Fitting a minibinder to a charged, helical face of SLD5

A protein surface crowded with charged side chains poses an awkward chemical problem. Water already solvates those groups well, so a binder must repay the cost of displacing it with well-placed polar partners, while covering whatever nonpolar surface lies between them. The site here was such a surface, largely helical and rich in acids, on SLD5, a subunit of the GINS DNA replication complex, from Opisthorchis felineus.

Target sequence: MDAPVAPDLEEIIGGSDEENEADTELLTPAELLKRLVKVWQNEKVAPELLGAHPDLLSLVQDETDRLEAQAKSLPAGDLRAQIKRLQVERIRYMITDYMRTRISKVEQFAEHILAEERARPDTESPHLTAEEFLFTKSYTNSIKEYLKSVIVSRLPANMQTVKDEDLGRLLQA

Starting 76-residue minibinder: NDDDDDEDEMDEEYLIRFLERNLRKARRNPSLAKMILARAIRVARLILRAGPSPESSRRIRPILREAEEMAAALSQ

The binder met the target with two helices. Its first helix lay along the target stretch from E117 to K137, while its second reached target P54, D55, S58 and L59, as well as A130 and E131. Every structure and every effect on binding described here was judged by computational prediction, and none was measured. Each design was made from the best design so far and compared with it.

The first design combined E7A, D11K, R39Q and R42S, and scored far below the start. No reliable pose emerged. In the starting complex, binder E7 had formed a salt bridge with target R118, D11 with target R118 and K137, R39 with target D55, and R42 with target E131. Removing these pairs while placing a lysine beside positive target groups probably cost too much, though no single mutation could be blamed.

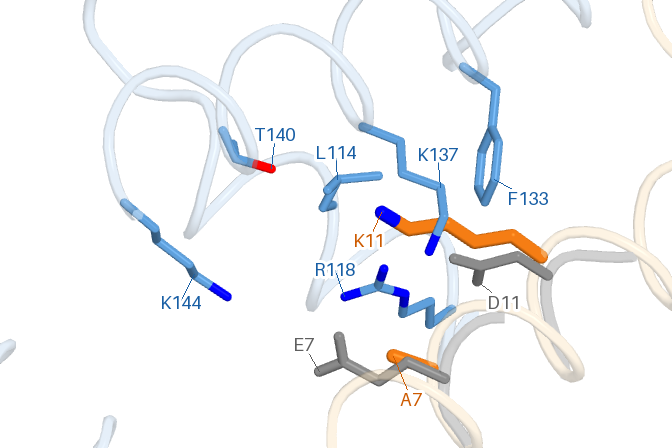
D11K and E7A laid onto the earlier pose near target R118, F133 and K137, with old side chains gray, new ones orange and target residues blue. Each close-up shows one of several predicted models, with close polar atoms joined by dashes; the text follows the consensus of the predictions, so the two can differ.

With E7Q, N29D, L32Y and M35V, predicted binding was about unchanged. Binder Q7 still rested on target R118, without the salt bridge, and D29 made no lasting contact. On the second helix, Y32 touched target L26 and L59 and hydrogen-bonded to the backbone of L27, while V35 kept target S58 and L59 but lost D55. The mutations were not kept.

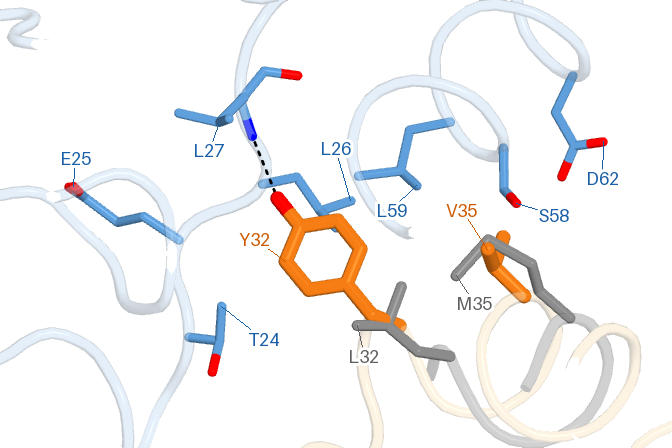
L32Y and M35V near target L26, L27, S58 and L59.

R39Y alone was predicted to impair binding severely. The tyrosine stayed against target P54 and found a hydrogen bond to the backbone of A130, but gave up the arginine's salt bridge with D55. A rigid ring that left this target acid unpartnered seemed a poor fit for the spot.

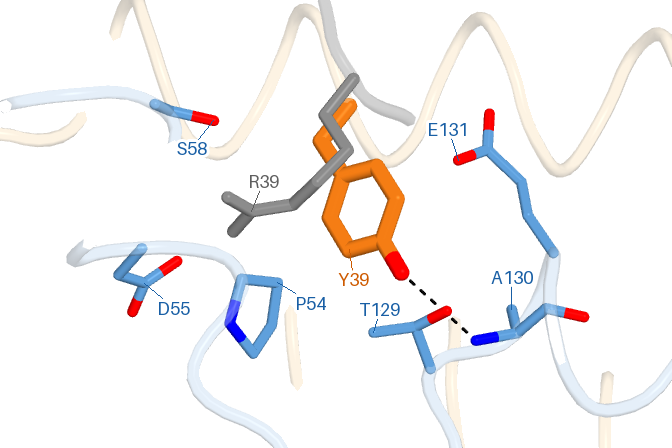
R39Y among target P54, D55 and A130.

Under D8A, N29R, L32F and I47L, the modelled interaction got weaker. Binder A8 could not form the aspartate's salt bridge with target K137, and F32 kept target L59 but lost E25. R29 found no stable partner, and L47, like the isoleucine, only grazed target L134. The lost charge pair was a plausible cause, but was not tested alone.

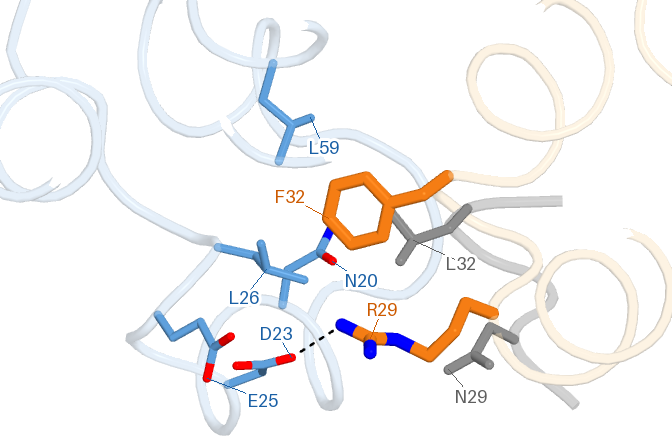
L32F and N29R near target E25 and L59.

The design carrying K25Q and I47V was expected to be a much weaker binder. Binder K25, on the first helix, had paired with target D55, whereas the neutral glutamine held no lasting contact. V47 lost only a faint touch on target L134, so the lysine looked the likelier source of the drop.

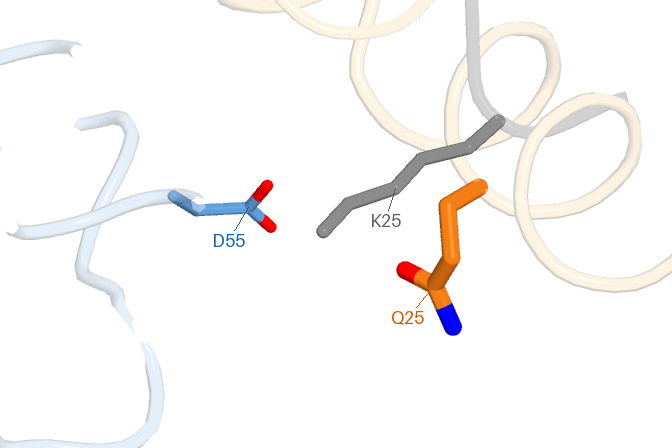
K25Q beside target D55.

D4G with R17K scored about level with the start. Glycine removed a binder acid that had sat close to target D164, and lysine preserved the salt bridge from position 17 to target D122. Either positive side chain appeared to serve there, and easing the repulsion brought no evident gain. The start remained the best design so far.

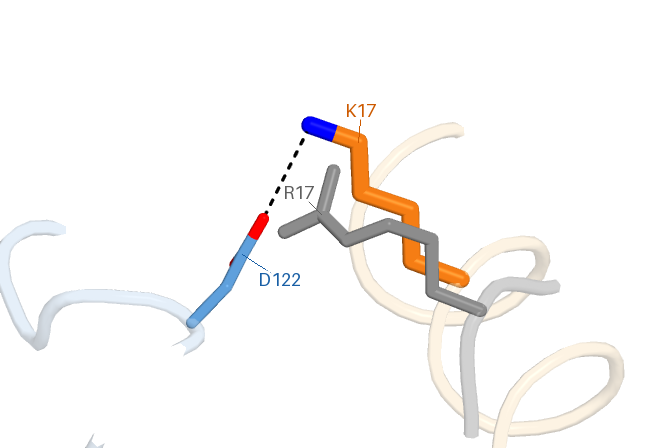
R17K beside target D122.

L32K, M35F, R39F and V43I, all on the second helix, together scored far below the start. The complex could not be modelled with confidence. Binder L32 and M35 had covered target L59, R39 had paired with target D55, and V43 had lain on target A130. A new charge and added bulk along this face may have disrupted the fit.

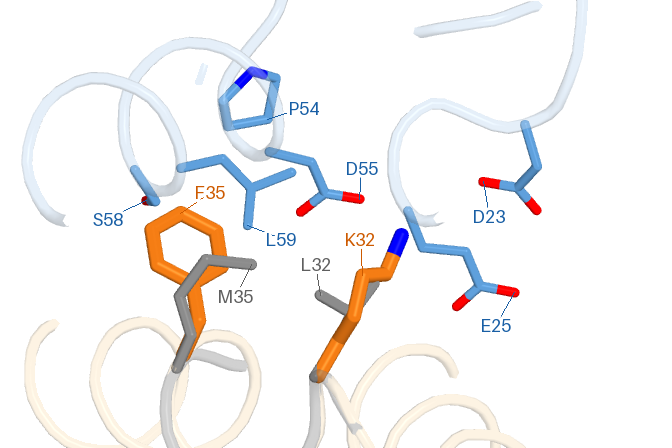
L32K and M35F laid onto the earlier pose near target E25, D55, S58 and L59.

The single mutation F18Y was predicted to improve binding. On the first helix, phenylalanine had lain against target A130, and tyrosine extended that contact to P126 and T129 in the adjoining target loop. Its hydroxyl made no identified hydrogen bond, so the benefit probably came from broader coverage, with a polar tip suited to the loop. This became the best design so far.

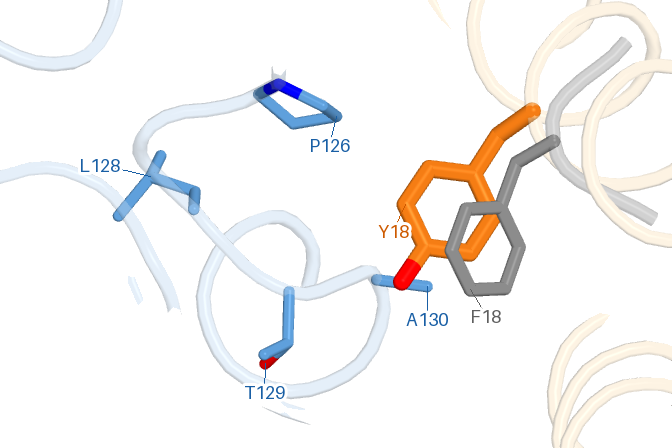
F18Y against target P126, T129 and A130.

Adding N1Q, E7L, D11E and M35F made the modelled interaction much weaker. Position 1 stayed clear of the target, and L7 left target R118 for a faint contact with L134. E11 kept its salt bridges to target R118 and K137, but binder D8 lost its own to K137. F35 shifted from target D55 toward D62, as binder L32 reached D55. The longer acid may have disturbed its neighbour, but these contacts did not fully explain so large a fall.

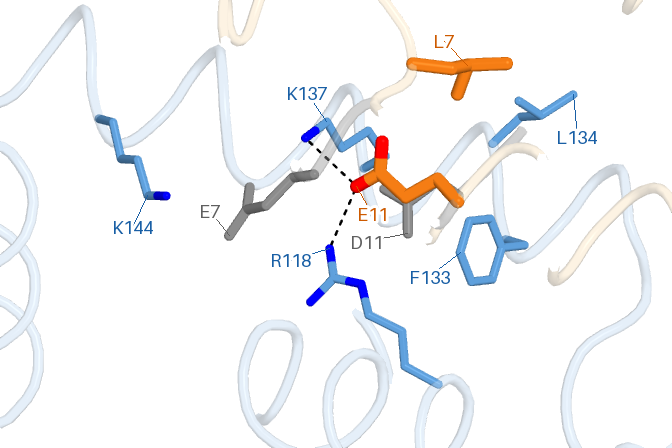
D11E and E7L near target R118, L134 and K137.

E7Q by itself left predicted binding about where it was, and was not retained. Glutamine stayed on target R118, dropping both the salt bridge and an unfavourable approach to target D164. Elsewhere, binder R21 lost its pairing with target D122. The charge at position 7 seemed dispensable.

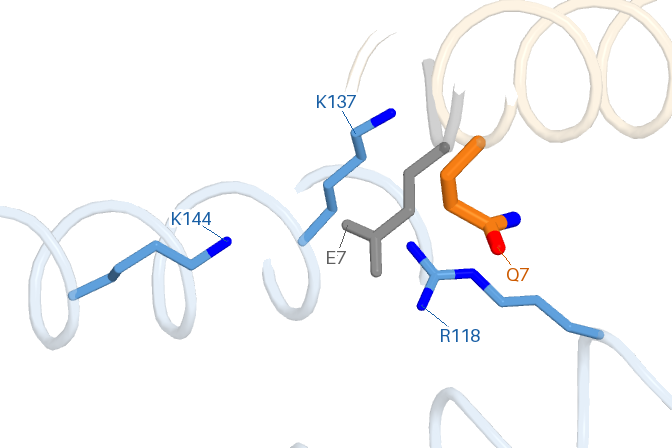
E7Q near target R118 and K137.

A design with D11E, Y18K, N29E and L32F was expected to bind far more weakly. It gave no trustworthy pose. The mutations removed the binder ring covering target P126, T129 and A130, lengthened the acid between target R118 and K137, put a negative charge near target E25 and altered the contact with target L59. Any of these could have contributed.

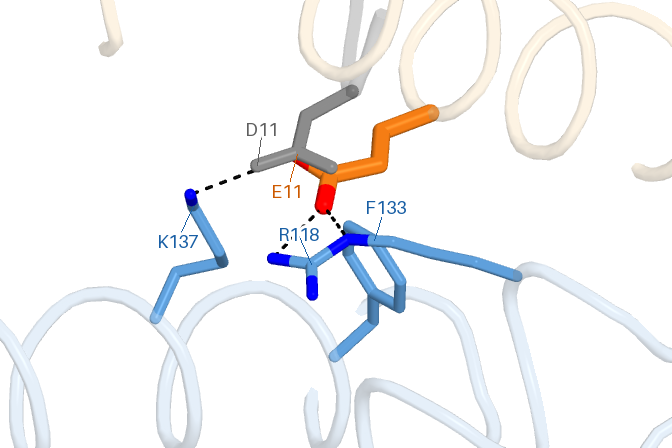
D11E with target R118, F133 and K137.

With Y14W and N29R, the modelled interaction got stronger. Binder Y14 had lain on target E117 and F133, hydrogen-bonding to E117. Tryptophan gave up that bond here but spread over target P126 and A130 as well, while R29, in the loop between the binder's helices, settled against target A22. The larger ring plausibly covered more nonpolar surface, although the credit could not be divided. Both mutations were carried forward.

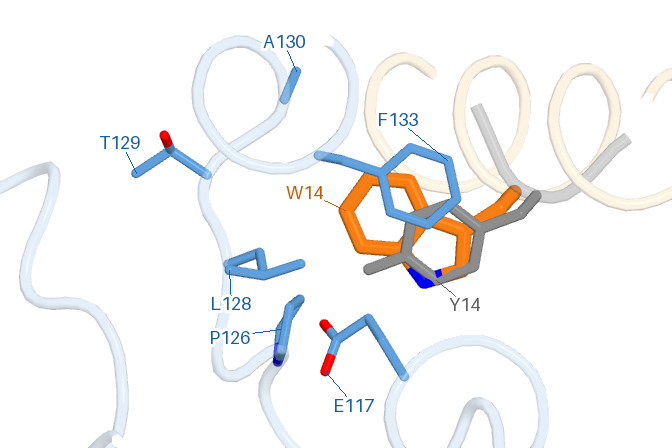
Y14W among target E117, P126, A130 and F133.

D11T and I36T scored far below the new best design so far. Threonine 11 still touched target F133 and K137, but lacked the salt bridges to R118 and K137. Binder E7 picked up K137 as D8 let go of it, while binder R21 lost a backbone hydrogen bond to target D122 and L32 left target L59. Position 36 hardly met target D55 either way, pointing to position 11 as the likelier cause.

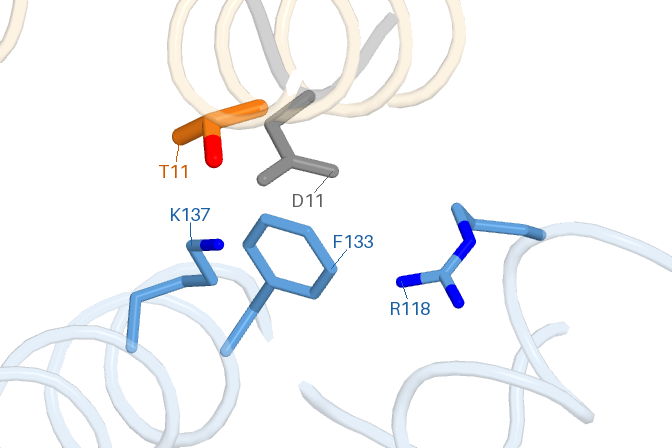
D11T beside target R118, F133 and K137.

Tried on this newer background, E7Q again made no clear difference to predicted binding. Glutamine kept contact with target R118 without the charge pair, and binder M10 slipped off that arginine. The best design so far kept its glutamate.

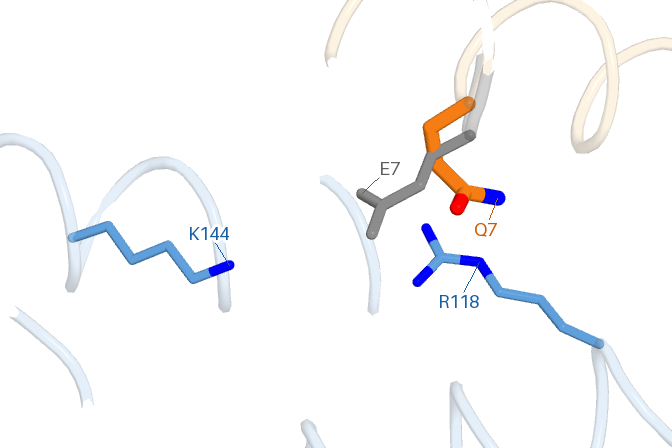
E7Q near target R118 and K144.

The pair D8Q and I47T was predicted to impair binding. Neither new side chain held a steady contact, so the salt bridge from position 8 to target K137 was gone. Binder L15 also lost target A130, and L46 lost target L134. As with D8A, removing the acid coincided with a decline, but position 47 had changed both times.

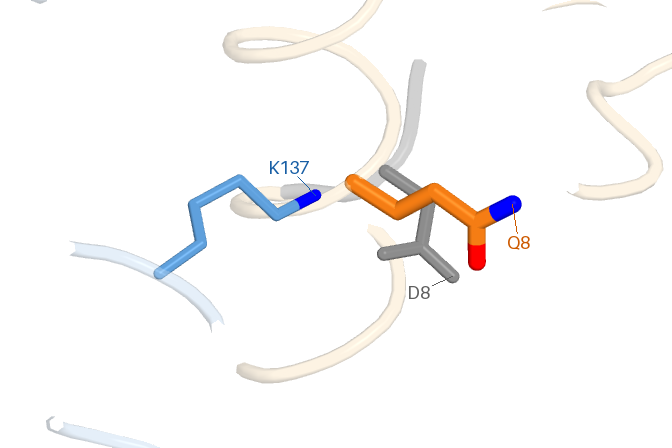
D8Q beside target K137.

E7W, R29H, V43L and I47Y gave what was expected to be a far weaker binder. W7 spread across target L114, R118 and K137, H29 stayed on target A22, and L43 added target E131 to A130. Y47 found no partner, and binder L46 lost target L134. The added contacts did not account for the result, though bulkier side chains may have seated the helices less well.

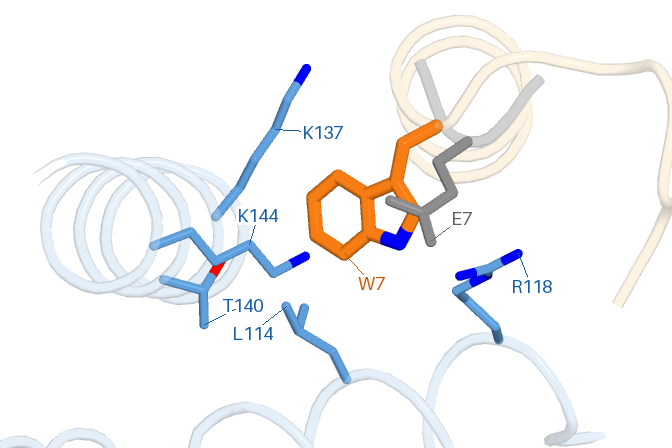
E7W near target L114, R118 and K137.

L15V on its own weakened the modelled interaction. On the first helix, leucine had reached into the nonpolar patch of target A130, F133 and L134, whereas valine merely brushed the latter two. The shorter side chain apparently left the patch underfilled, and valine is also less comfortable in a helix.

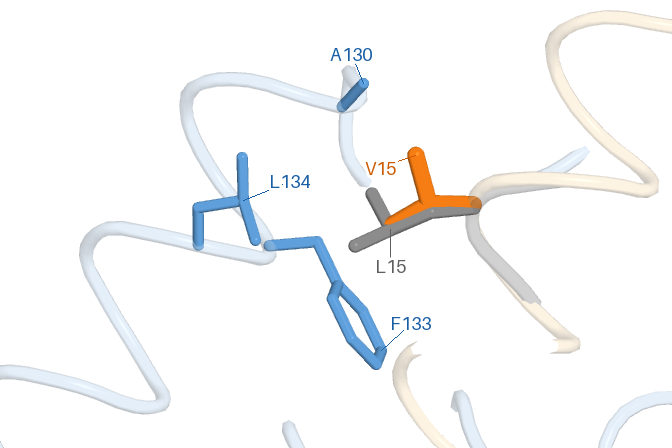
L15V facing target A130, F133 and L134.

The combination of E7Q, M35V, R39N and V43A scored above the best design so far. Binder N39 replaced the arginine's salt bridge with hydrogen bonds to target D55, S58 and the backbone of P54. V35 lay on target D55 and L59, A43 only skimmed target A130 and E131, and Q7 stayed on target R118 as M10 left it. Binder R29 gained a hydrogen bond to the backbone of target E18. Smaller side chains may have let the second helix settle into this polar network, but only E7Q had been tested alone, without clear effect. All four were kept.

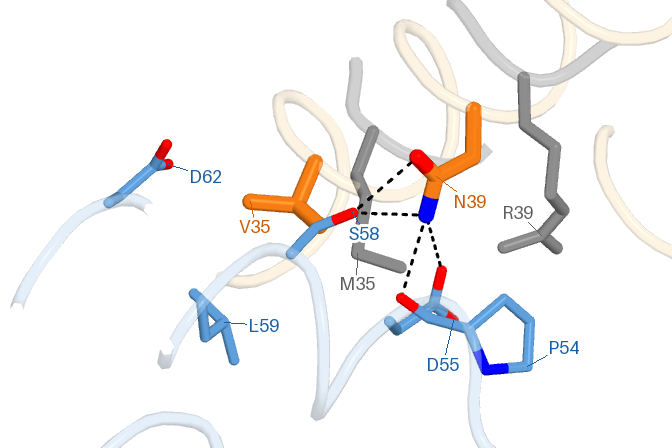
M35V and R39N near target P54, D55, S58 and L59.

That design was the best overall. It carried E7Q, Y14W, F18Y, N29R, M35V, R39N and V43A, had a confidently modelled interface, and was predicted to bind far better than the start.

Final minibinder: NDDDDDQDEMDEEWLIRYLERNLRKARRRPSLAKVILANAIRAARLILRAGPSPESSRRIRPILREAEEMAAALSQ

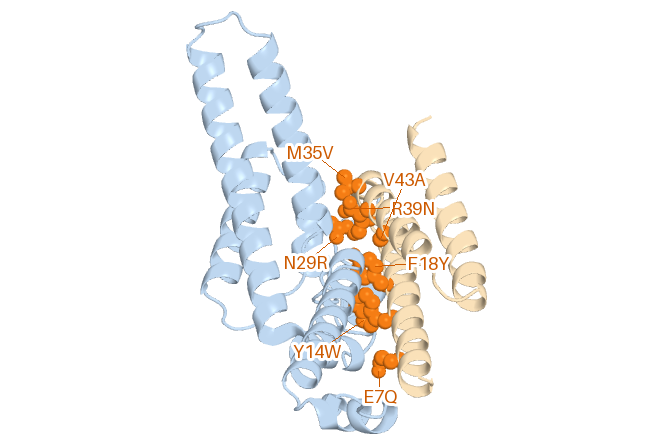
The final complex, with the target pale blue, the binder pale orange and the side chains that differ from the start as orange spheres.

For this target, the predictions favored a first helix with large aromatics at binder positions 14 and 18, covering target P126, A130 and F133, and leucine at 15, reaching target L134. They favored charged partners around that patch: D8 for target K137, D11 for target R118 and K137, a positive residue at 17 for target D122, and K25 for target D55. Position 7 accepted glutamate or glutamine. Beyond that helix, the best design placed R29 against target A22, nonpolar L32 and V35 along the interface, a compact hydrogen-bonding N39 by target D55 and S58, R42 opposite target E131, and a small residue at 43.

The clearest things to avoid were a shorter side chain at 15 and an aromatic ring at 39. Every design that replaced D8, D11, K25 or I47, put phenylalanine at 35, or enlarged position 43 also scored lower, though always alongside other mutations, so those warnings were less certain.